A methionine on an exposed helix of the target, the bacterial ascorbate-specific PTS system EIIA component, is surrounded by side chains from a 70-residue minibinder. The binder's first and third helices close around it, while the second lies along the same target helix.

Target sequence: MLRYFLENDLVNITNKHPDNWEDAIRVSGEVLKNNGLVNDVYIEQVISDVKQYGPYIVIVPGVAMPHSSARNKGVLGTGIGLTIMPDKVSFEEGNPDKEAKLFFMLAAKDSDTHVKNIASLSDMLMEDEMIDDLMTVKSMDDYKNVMKKHNM

Starting binder: SEEEKIERLVEQAPDIMDKLANGDKDEAREDLKELLKEVMDNDKAKPIIVEEFGKQLDKERKRRKKERNQ

In silico complex, binder last:
């Protein structure tokens, strides 16, 4: 999947330091919005869902998958966008299990494609050293080195 | 009941993850389709299913790391 993000302009290695987790979700939505896959309605709905249900989108330590169940509210296409923050962002003060540096925002309009994307993403995240290596990325050259190491 | 349906889907997550990682990927994707449908359609199920999926993903990732180091 690392090649997918690069070839579709769906990866953003940002120097922005979000003010809070809400701002981090907005920053992580930019790559999908710039590619016409979501709009601000969807991004604000993701924030609203996290406020309502807690930070369930932090799926493993260091990794968030921002998404909303609200079909058709600002979803314009199907895809996954990767944003790598310069530092970990806290979703719950004092809880290291609810921090994220890697943000995989999910957009789903076509369910069959979405299932394939989630399966592919899951397989990538299970790859030994993958999350640790992505945590060290500070530039596109670093990103391409991770791609070469994992042959992705 | 709705709670029983959610519990059944949560109980499937370990098997789905094992198939995805170590087994029949086509079967895993078919089973994953059911989980993702509930995540998309059911706000009460969403946080429960997503957290369990993440837990199983992390467990498999750590298992692979341990096996590689042996």
């Amino acid at each position: 999947m690392l090649r997918y993000f690069l070839e579709n302009d769906l990866v953003n290695i940002t120097n922005k330091h979000p003010d809070n987790w809400e701002d981090a979700i907005r920053v992580s939505g930019e790559v999908l919005k710039n590619n016409g896959l979501v709009n601000d309605v969807y991004i604000e709905q993701v924030i609203s869902d996290v406020k309502q249900y807690g930070p369930y989108i932090v799926i493993v330590p260091g990794v968030a998958m921002p998404h909303s169940s609200a079909r058709n509210k600002g979803v314009l296409g199907t895809g996954i966008g990767l944003t790598i923050m310069p530092d970990k962002v806290s979703f719950e003060e004092g809880n290291p299990d609810k921090e994220a540096k890697l943000f995989f925002m999910l957009a789903a309009k076509d369910s069959d494609t979405h299932v394939k994307n989630i399966a592919s993403l899951s397989d990538m995240l299970m790859e030994d050293e993958m999350i640790d290596d992505l945590m060290t990325v500070k530039s596109m050259d670093d990103y391409k080195n991770v791609m070469k190491k994992h042959n992705m | 009941s709705e709670e029983e349906k959610i519990e059944r889907l949560v109980e499937q997550a370990p098997d789905i993850m094992d198939k995805l990682a170590n087994g029949d990927k086509d079967e895993a994707r078919e089973d994953l389709k059911e989980l993702l449908k509930e995540v998309m359609d059911n706000d009460k199920a969403k946080p429960i299913i997503v957290e369990e999926f993440g837990k199983q993903l992390d467990k498999e990732r750590k298992r692979r790391k341990k096996e590689r180091n042996q």

That methionine is target Met126. All structures and binding effects here come from computation, and none was measured. Each trial makes one or two mutations in the parent, the best binder so far, and is judged against it.

## Trial 1: Two leucines

When Leu20Lys and Leu57Ile are introduced, the predicted complex is about as tight as before. In helix 1, Lys20 gives up the leucine's contact with target Ala119, keeps Met126 and forms a salt bridge to Asp123, which also exchanges binder Lys25 for Arg29 as a partner. In helix 3, Ile57 trades target Leu125 for Val60. Gains and losses may cancel, and neither mutation is kept.

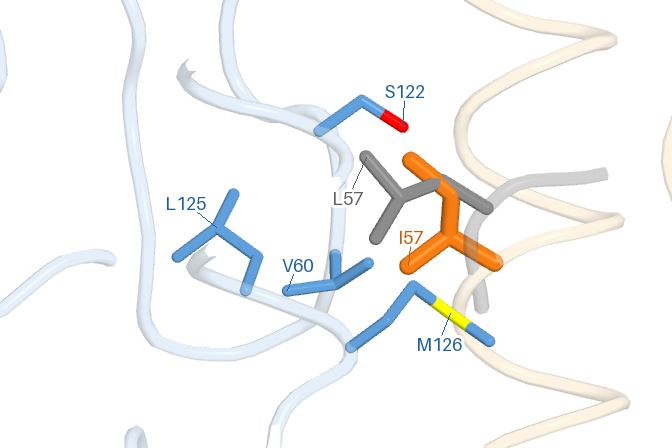
Leu57Ile beside target Val60, Ser122, Leu125 and Met126, with the old side chain gray, the new one orange and the target blue. Only one of the repeated predictions is pictured each time, with dashes for its possible hydrogen bonds; the description keeps to bonds found in a majority of the models.

## Trial 2: The loop aspartate

Variant Asp43Glu is predicted to preserve affinity. Asp43, between binder helices 2 and 3, rests against target Tyr53 and hydrogen-bonds to Ser69. The longer glutamate loses both contacts and approaches the like charge of target Asp49, apparently at little net cost. The parent stays.

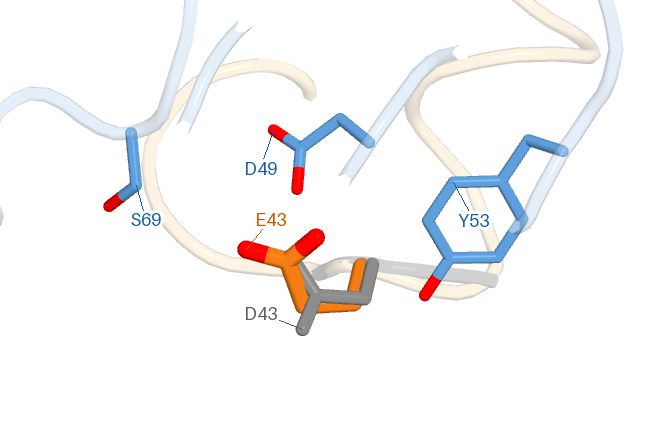
Asp43Glu with target Asp49, Tyr53 and Ser69.

## Trial 3: Serine at 60

If you make Glu60Ser, predicted binding goes down. Both side chains touch target Met126 from helix 3, so the contacts do not explain the loss. Serine favors helices less than glutamate does, which may contribute.

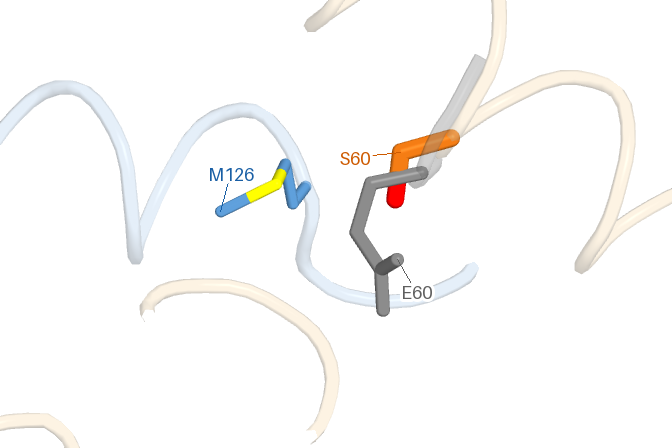
Glu60Ser next to target Met126.

## Trial 4: Alanine at 57

When Leu57Ala is introduced, the modelled complex is much weaker. Leu57 nestles among target Ser122, Leu125 and Met126, whereas alanine only grazes Met126. A lone methyl group probably leaves this largely nonpolar hollow unfilled.

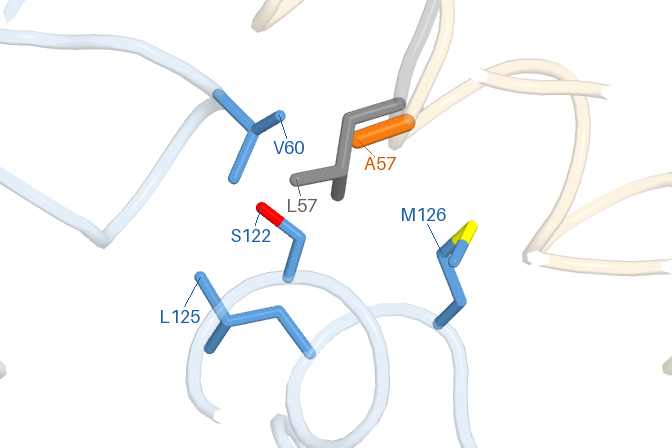
Leu57Ala with target Val60, Ser122, Leu125 and Met126.

## Trial 5: Proline at 32

Variant Leu32Pro is predicted to lower affinity sharply. From helix 2, Leu32 covers target Val115, Ile118 and Ala119. Proline makes no lasting contact, and binder Met17 and Arg29 lose packing too. It removes nonpolar bulk and, lacking a backbone amide hydrogen, probably distorts the helix as well.

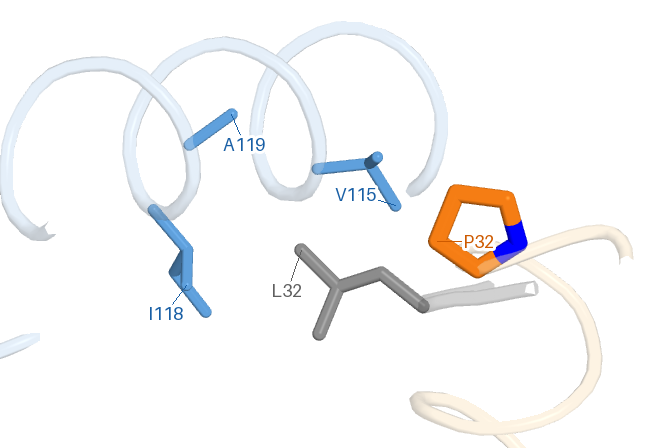
Leu32Pro opposite target Val115, Ile118 and Ala119.

## Trial 6: Proline at 61

If you make Arg61Pro, computed binding falls steeply. The long Arg61 side chain lies against target Met126 and Ile131. The variant cannot be placed reliably on the target, so its contacts are unknown, but lost reach and a disrupted helix 3 are plausible causes.

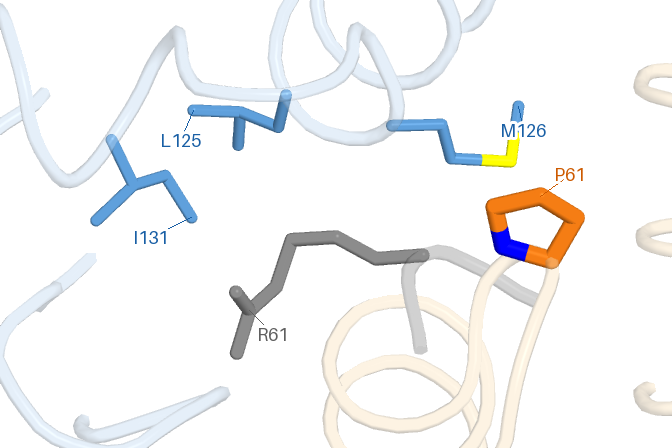
Arg61Pro, laid onto the parent's pose, with target Leu125, Met126 and Ile131.

## Trial 7: Tryptophan at 57

With Leu57Trp, the predicted complex is weaker. Tryptophan retains target Ser122 and Met126 but exchanges Leu125 for Ile59, while binder Leu32 and Leu36 lose contacts along the target helix. The ring may be too bulky for the hollow, shifting the way helix 2 sits.

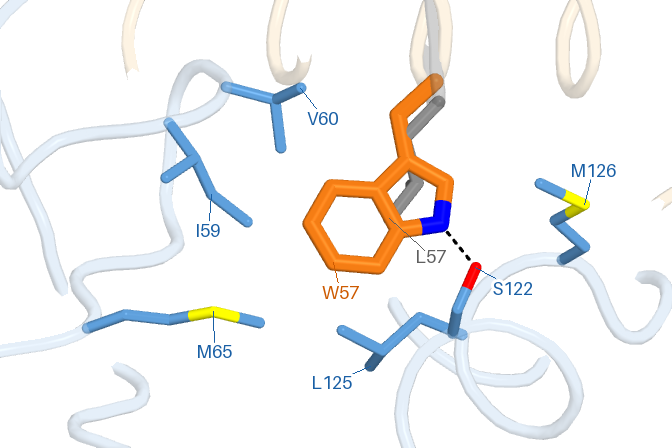
Leu57Trp among target Ile59, Val60, Met65, Ser122, Leu125 and Met126.

## Trial 8: Positions 55 and 57

The variant combining Lys55Arg and Leu57Ala is computed to be affinity-lowering. Lysine and arginine at 55 both just skim target Ile59, and Ala57 again gives up the leucine's packing on target Ser122, Leu125 and Met126. The drop is smaller than with Leu57Ala alone, though the arginine's own contacts do not show why.

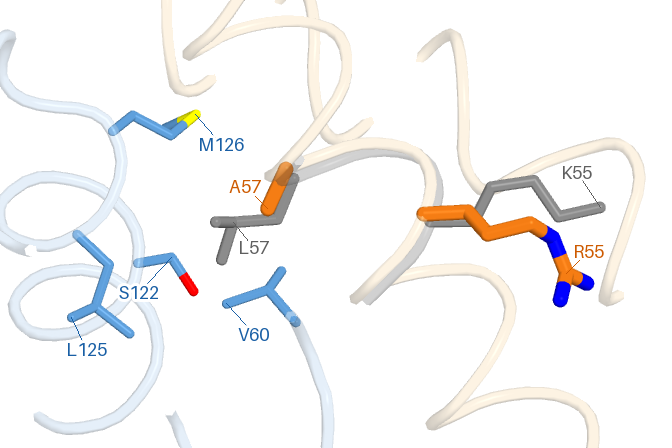
The Leu57Ala and Lys55Arg variant with target Val60, Ser122, Leu125 and Met126.

## Trial 9: Glutamine at 58

If you make Asp58Gln, predicted binding goes up. Both residues lean on target Val60 from helix 3, and a neutral amide is probably easier than a carboxylate to hold against that nonpolar side chain. Elsewhere, binder Arg64 gains a hydrogen bond to the backbone of target Met126, although binder Leu32, Leu36 and Lys46 shed some packing. This variant becomes the parent.

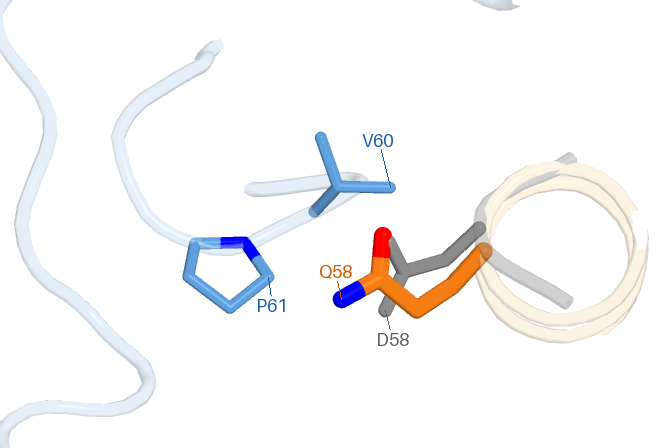
Asp58Gln beside target Val60 and Pro61.

## Trial 10: Positions 41 and 47

When Asp41Asn and Pro47Tyr are introduced, the modelled complex is weaker. At the end of helix 2, Asn41 loses the aspartate's salt bridge to target Arg71 and hydrogen bond to Ser69. In helix 3, Tyr47 keeps the proline's contacts with target Tyr53 and Tyr56, adding hydrogen bonds to Asp49 and the Ser69 backbone. The lost charge pair may outweigh these additions, but neither mutation is tested alone.

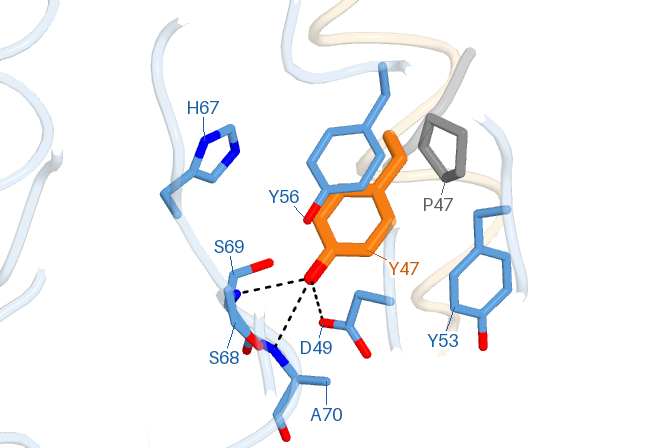
Pro47Tyr with target Asp49, Tyr53, Tyr56 and the loop from His67 to Ala70.

## Trial 11: Valine at 54

Variant Gly54Val is predicted to be strongly affinity-lowering. Gly54, in helix 3, lightly brushes target Ile59 and Val60, and with valine there is no dependable model of the complex. The helix may pass too close to this target loop to admit a branched side chain.

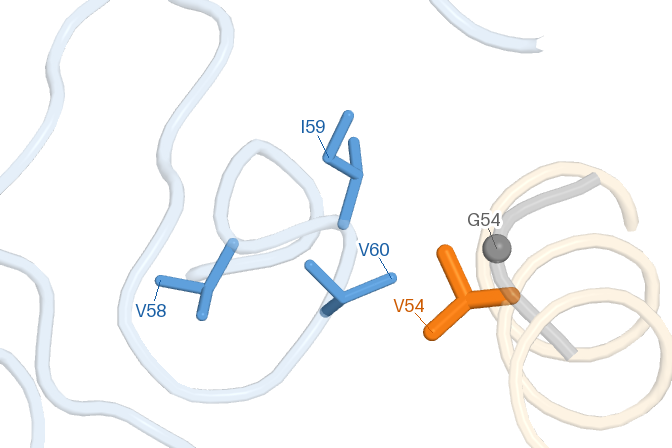
Gly54Val near target Val58, Ile59 and Val60.

## Trial 12: Valine at 36

If you make Leu36Val, computed binding stays about level. In this parent, Leu36 of helix 2 only grazes target His114, Val115 and Ile118, while valine settles against the first two. Other contacts shift both ways: binder Leu32 regains target Ala119, but binder Lys33 loses its salt bridge to target Asp112. Either aliphatic residue seems acceptable, and leucine stays.

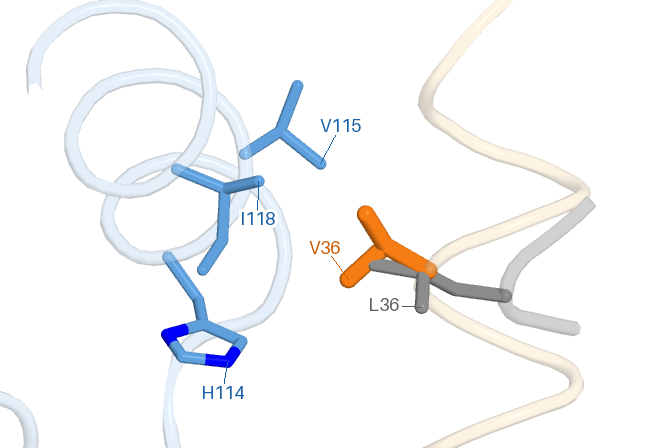
Leu36Val facing target His114, Val115 and Ile118.

## Trial 13: Serine at 57

When Leu57Ser is introduced, the predicted complex is far weaker. The leucine's packing against target Leu125 gives way to glancing contacts with Val60 and Met126, and binder Leu20 and Arg29 also lose contacts. Like alanine, serine is probably too small, and its hydroxyl is a poor match for nonpolar surroundings.

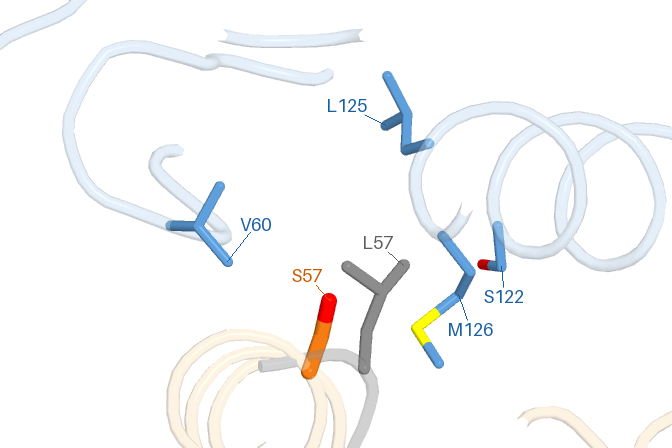
Leu57Ser with target Val60, Ser122, Leu125 and Met126.

## Trial 14: Histidine at 61

Variant Arg61His is computed to lower affinity. Histidine loses the arginine's hold on target Met126 and Ile131, making only faint contact with Met126, Glu127 and Glu129. Since this loss comes without a proline in the helix, it suggests that the long side chain itself matters.

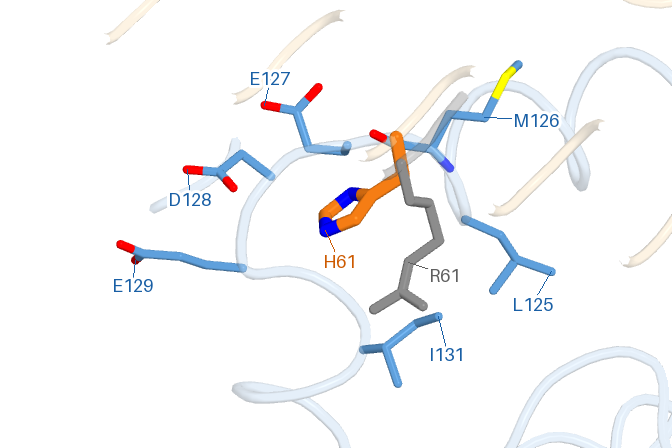
Arg61His near target Leu125 through Glu129, and Ile131.

## Trial 15: Both ends of helix 2

If you make Lys25Trp and Met40Asp together, predicted binding rises. Trp25 replaces a salt bridge to target Asp123 with packing across Ala119, Ser120 and Asp123, where small side chains probably leave room for a flat ring. Asp40 keeps the methionine's contact with target Ala70, hydrogen-bonds to its backbone, touches Ser69 and pairs with Arg71.

Meanwhile, binder Arg29 loses its packing on the target helix. Either mutation or both could account for the gain, and both pass into the new parent.

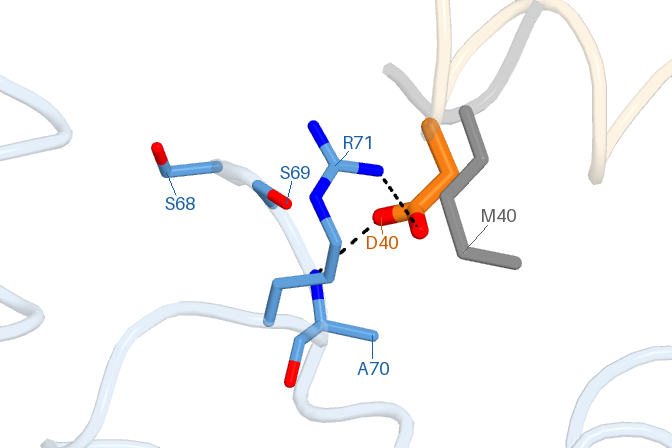
Met40Asp at target Ser68, Ser69, Ala70 and Arg71.

## Trial 16: Tyrosine at 33

With Lys33Tyr, the modelled complex is weaker. Lys33, in helix 2, pairs with target Asp112 and rests on Val115. Tyrosine keeps Val115 and reaches target Ala119 but loses the salt bridge, while binder Trp25 comes away from target Ala119 and Ser120. Besides the missing charge, the two rings may compete for the same surface.

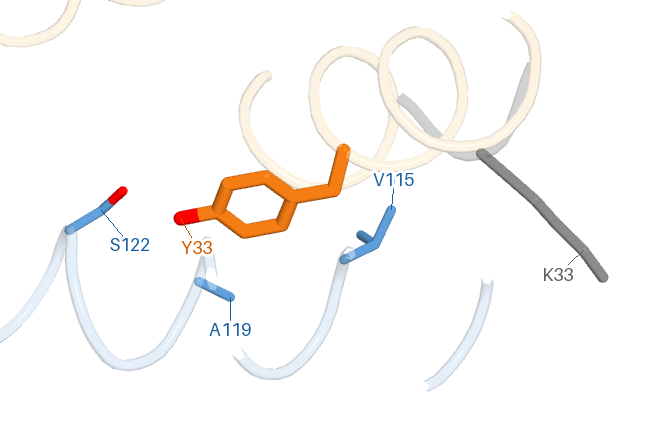
Lys33Tyr, with the parent laid onto the new pose, beside target Val115, Ala119 and Ser122.

## Trial 17: Alanine at 32

Variant Leu32Ala is predicted to reduce affinity greatly. Where leucine spans target Val115, Ile118 and Ala119, alanine scarcely reaches Val115, and binder Trp25 shifts its contacts along the target helix. Alanine suits helices well, so missing nonpolar bulk is the likely cause, and probably part of the earlier proline result too.

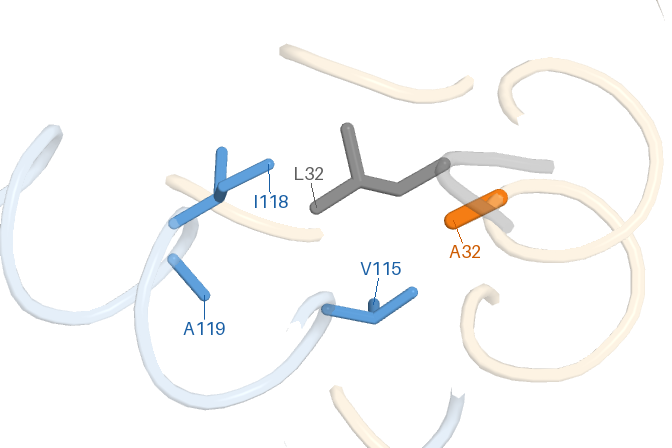
Leu32Ala opposite target Val115, Ile118 and Ala119.

## Trial 18: Arginine at 46

If you make Lys46Arg, computed binding goes up. Near the start of helix 3, arginine keeps the lysine's salt bridge to target Asp49 and contact with Tyr56, and extends to His67, Ser68 and Ser69. Its broad guanidinium group probably covers this loop better while supplying the same charge. Nearby, binder Asp40 rearranges to hydrogen-bond through its backbone to target Ser69 and Ala70. The mutation is kept.

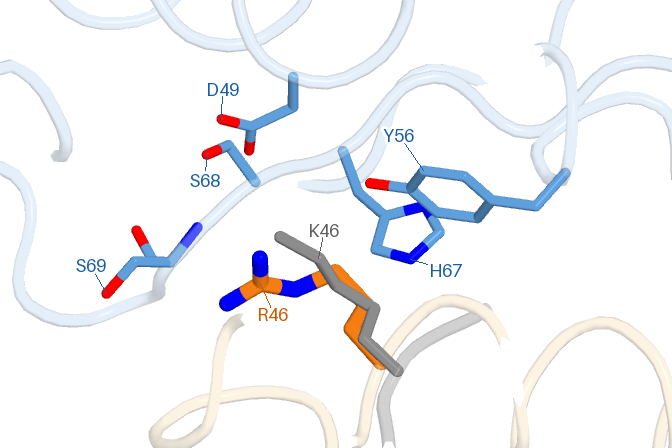
Lys46Arg with target Asp49, Tyr56, His67, Ser68 and Ser69.

## What the target asks of a binder

The best design carries Lys25Trp, Met40Asp, Lys46Arg and Asp58Gln. It is predicted to bind far better than the starting binder, and its interface is modelled with confidence.

Final binder: SEEEKIERLVEQAPDIMDKLANGDWDEAREDLKELLKEVDDNDKARPIIVEEFGKQLQKERKRRKKERNQ

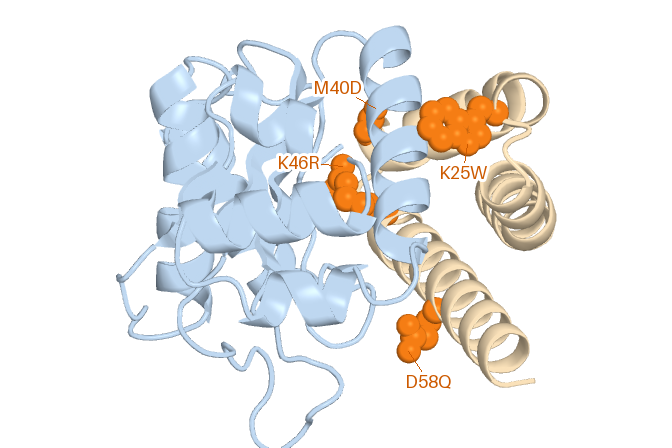
The final complex, with the target pale blue, the binder pale orange and the side chains that differ from the start as orange spheres.

The predictions favor two nonpolar anchors: binder Leu32 against target Val115 and Ala119, and binder Leu57 against target Val60, Leu125 and Met126. Position 57 appears to need a medium-sized aliphatic side chain, since isoleucine is tolerated alongside Lys20, while alanine, serine and tryptophan all fare worse. Along the same binder helix, the models prefer glycine at 54, neutral glutamine at 58, glutamate at 60 and a long arginine at 61.

Around this core, they favor positive side chains that also pack, with binder Lys33 at target Asp112 and binder Arg46 at target Asp49. Binder Trp25 and Asp40 are favored as a pair, and positions 36 and 43 accept conservative changes. The predictions argue against shrinking either anchor, placing proline at 32 or 61, crowding position 54, or trading away the salt bridges at 33 and 41 for new tyrosine contacts.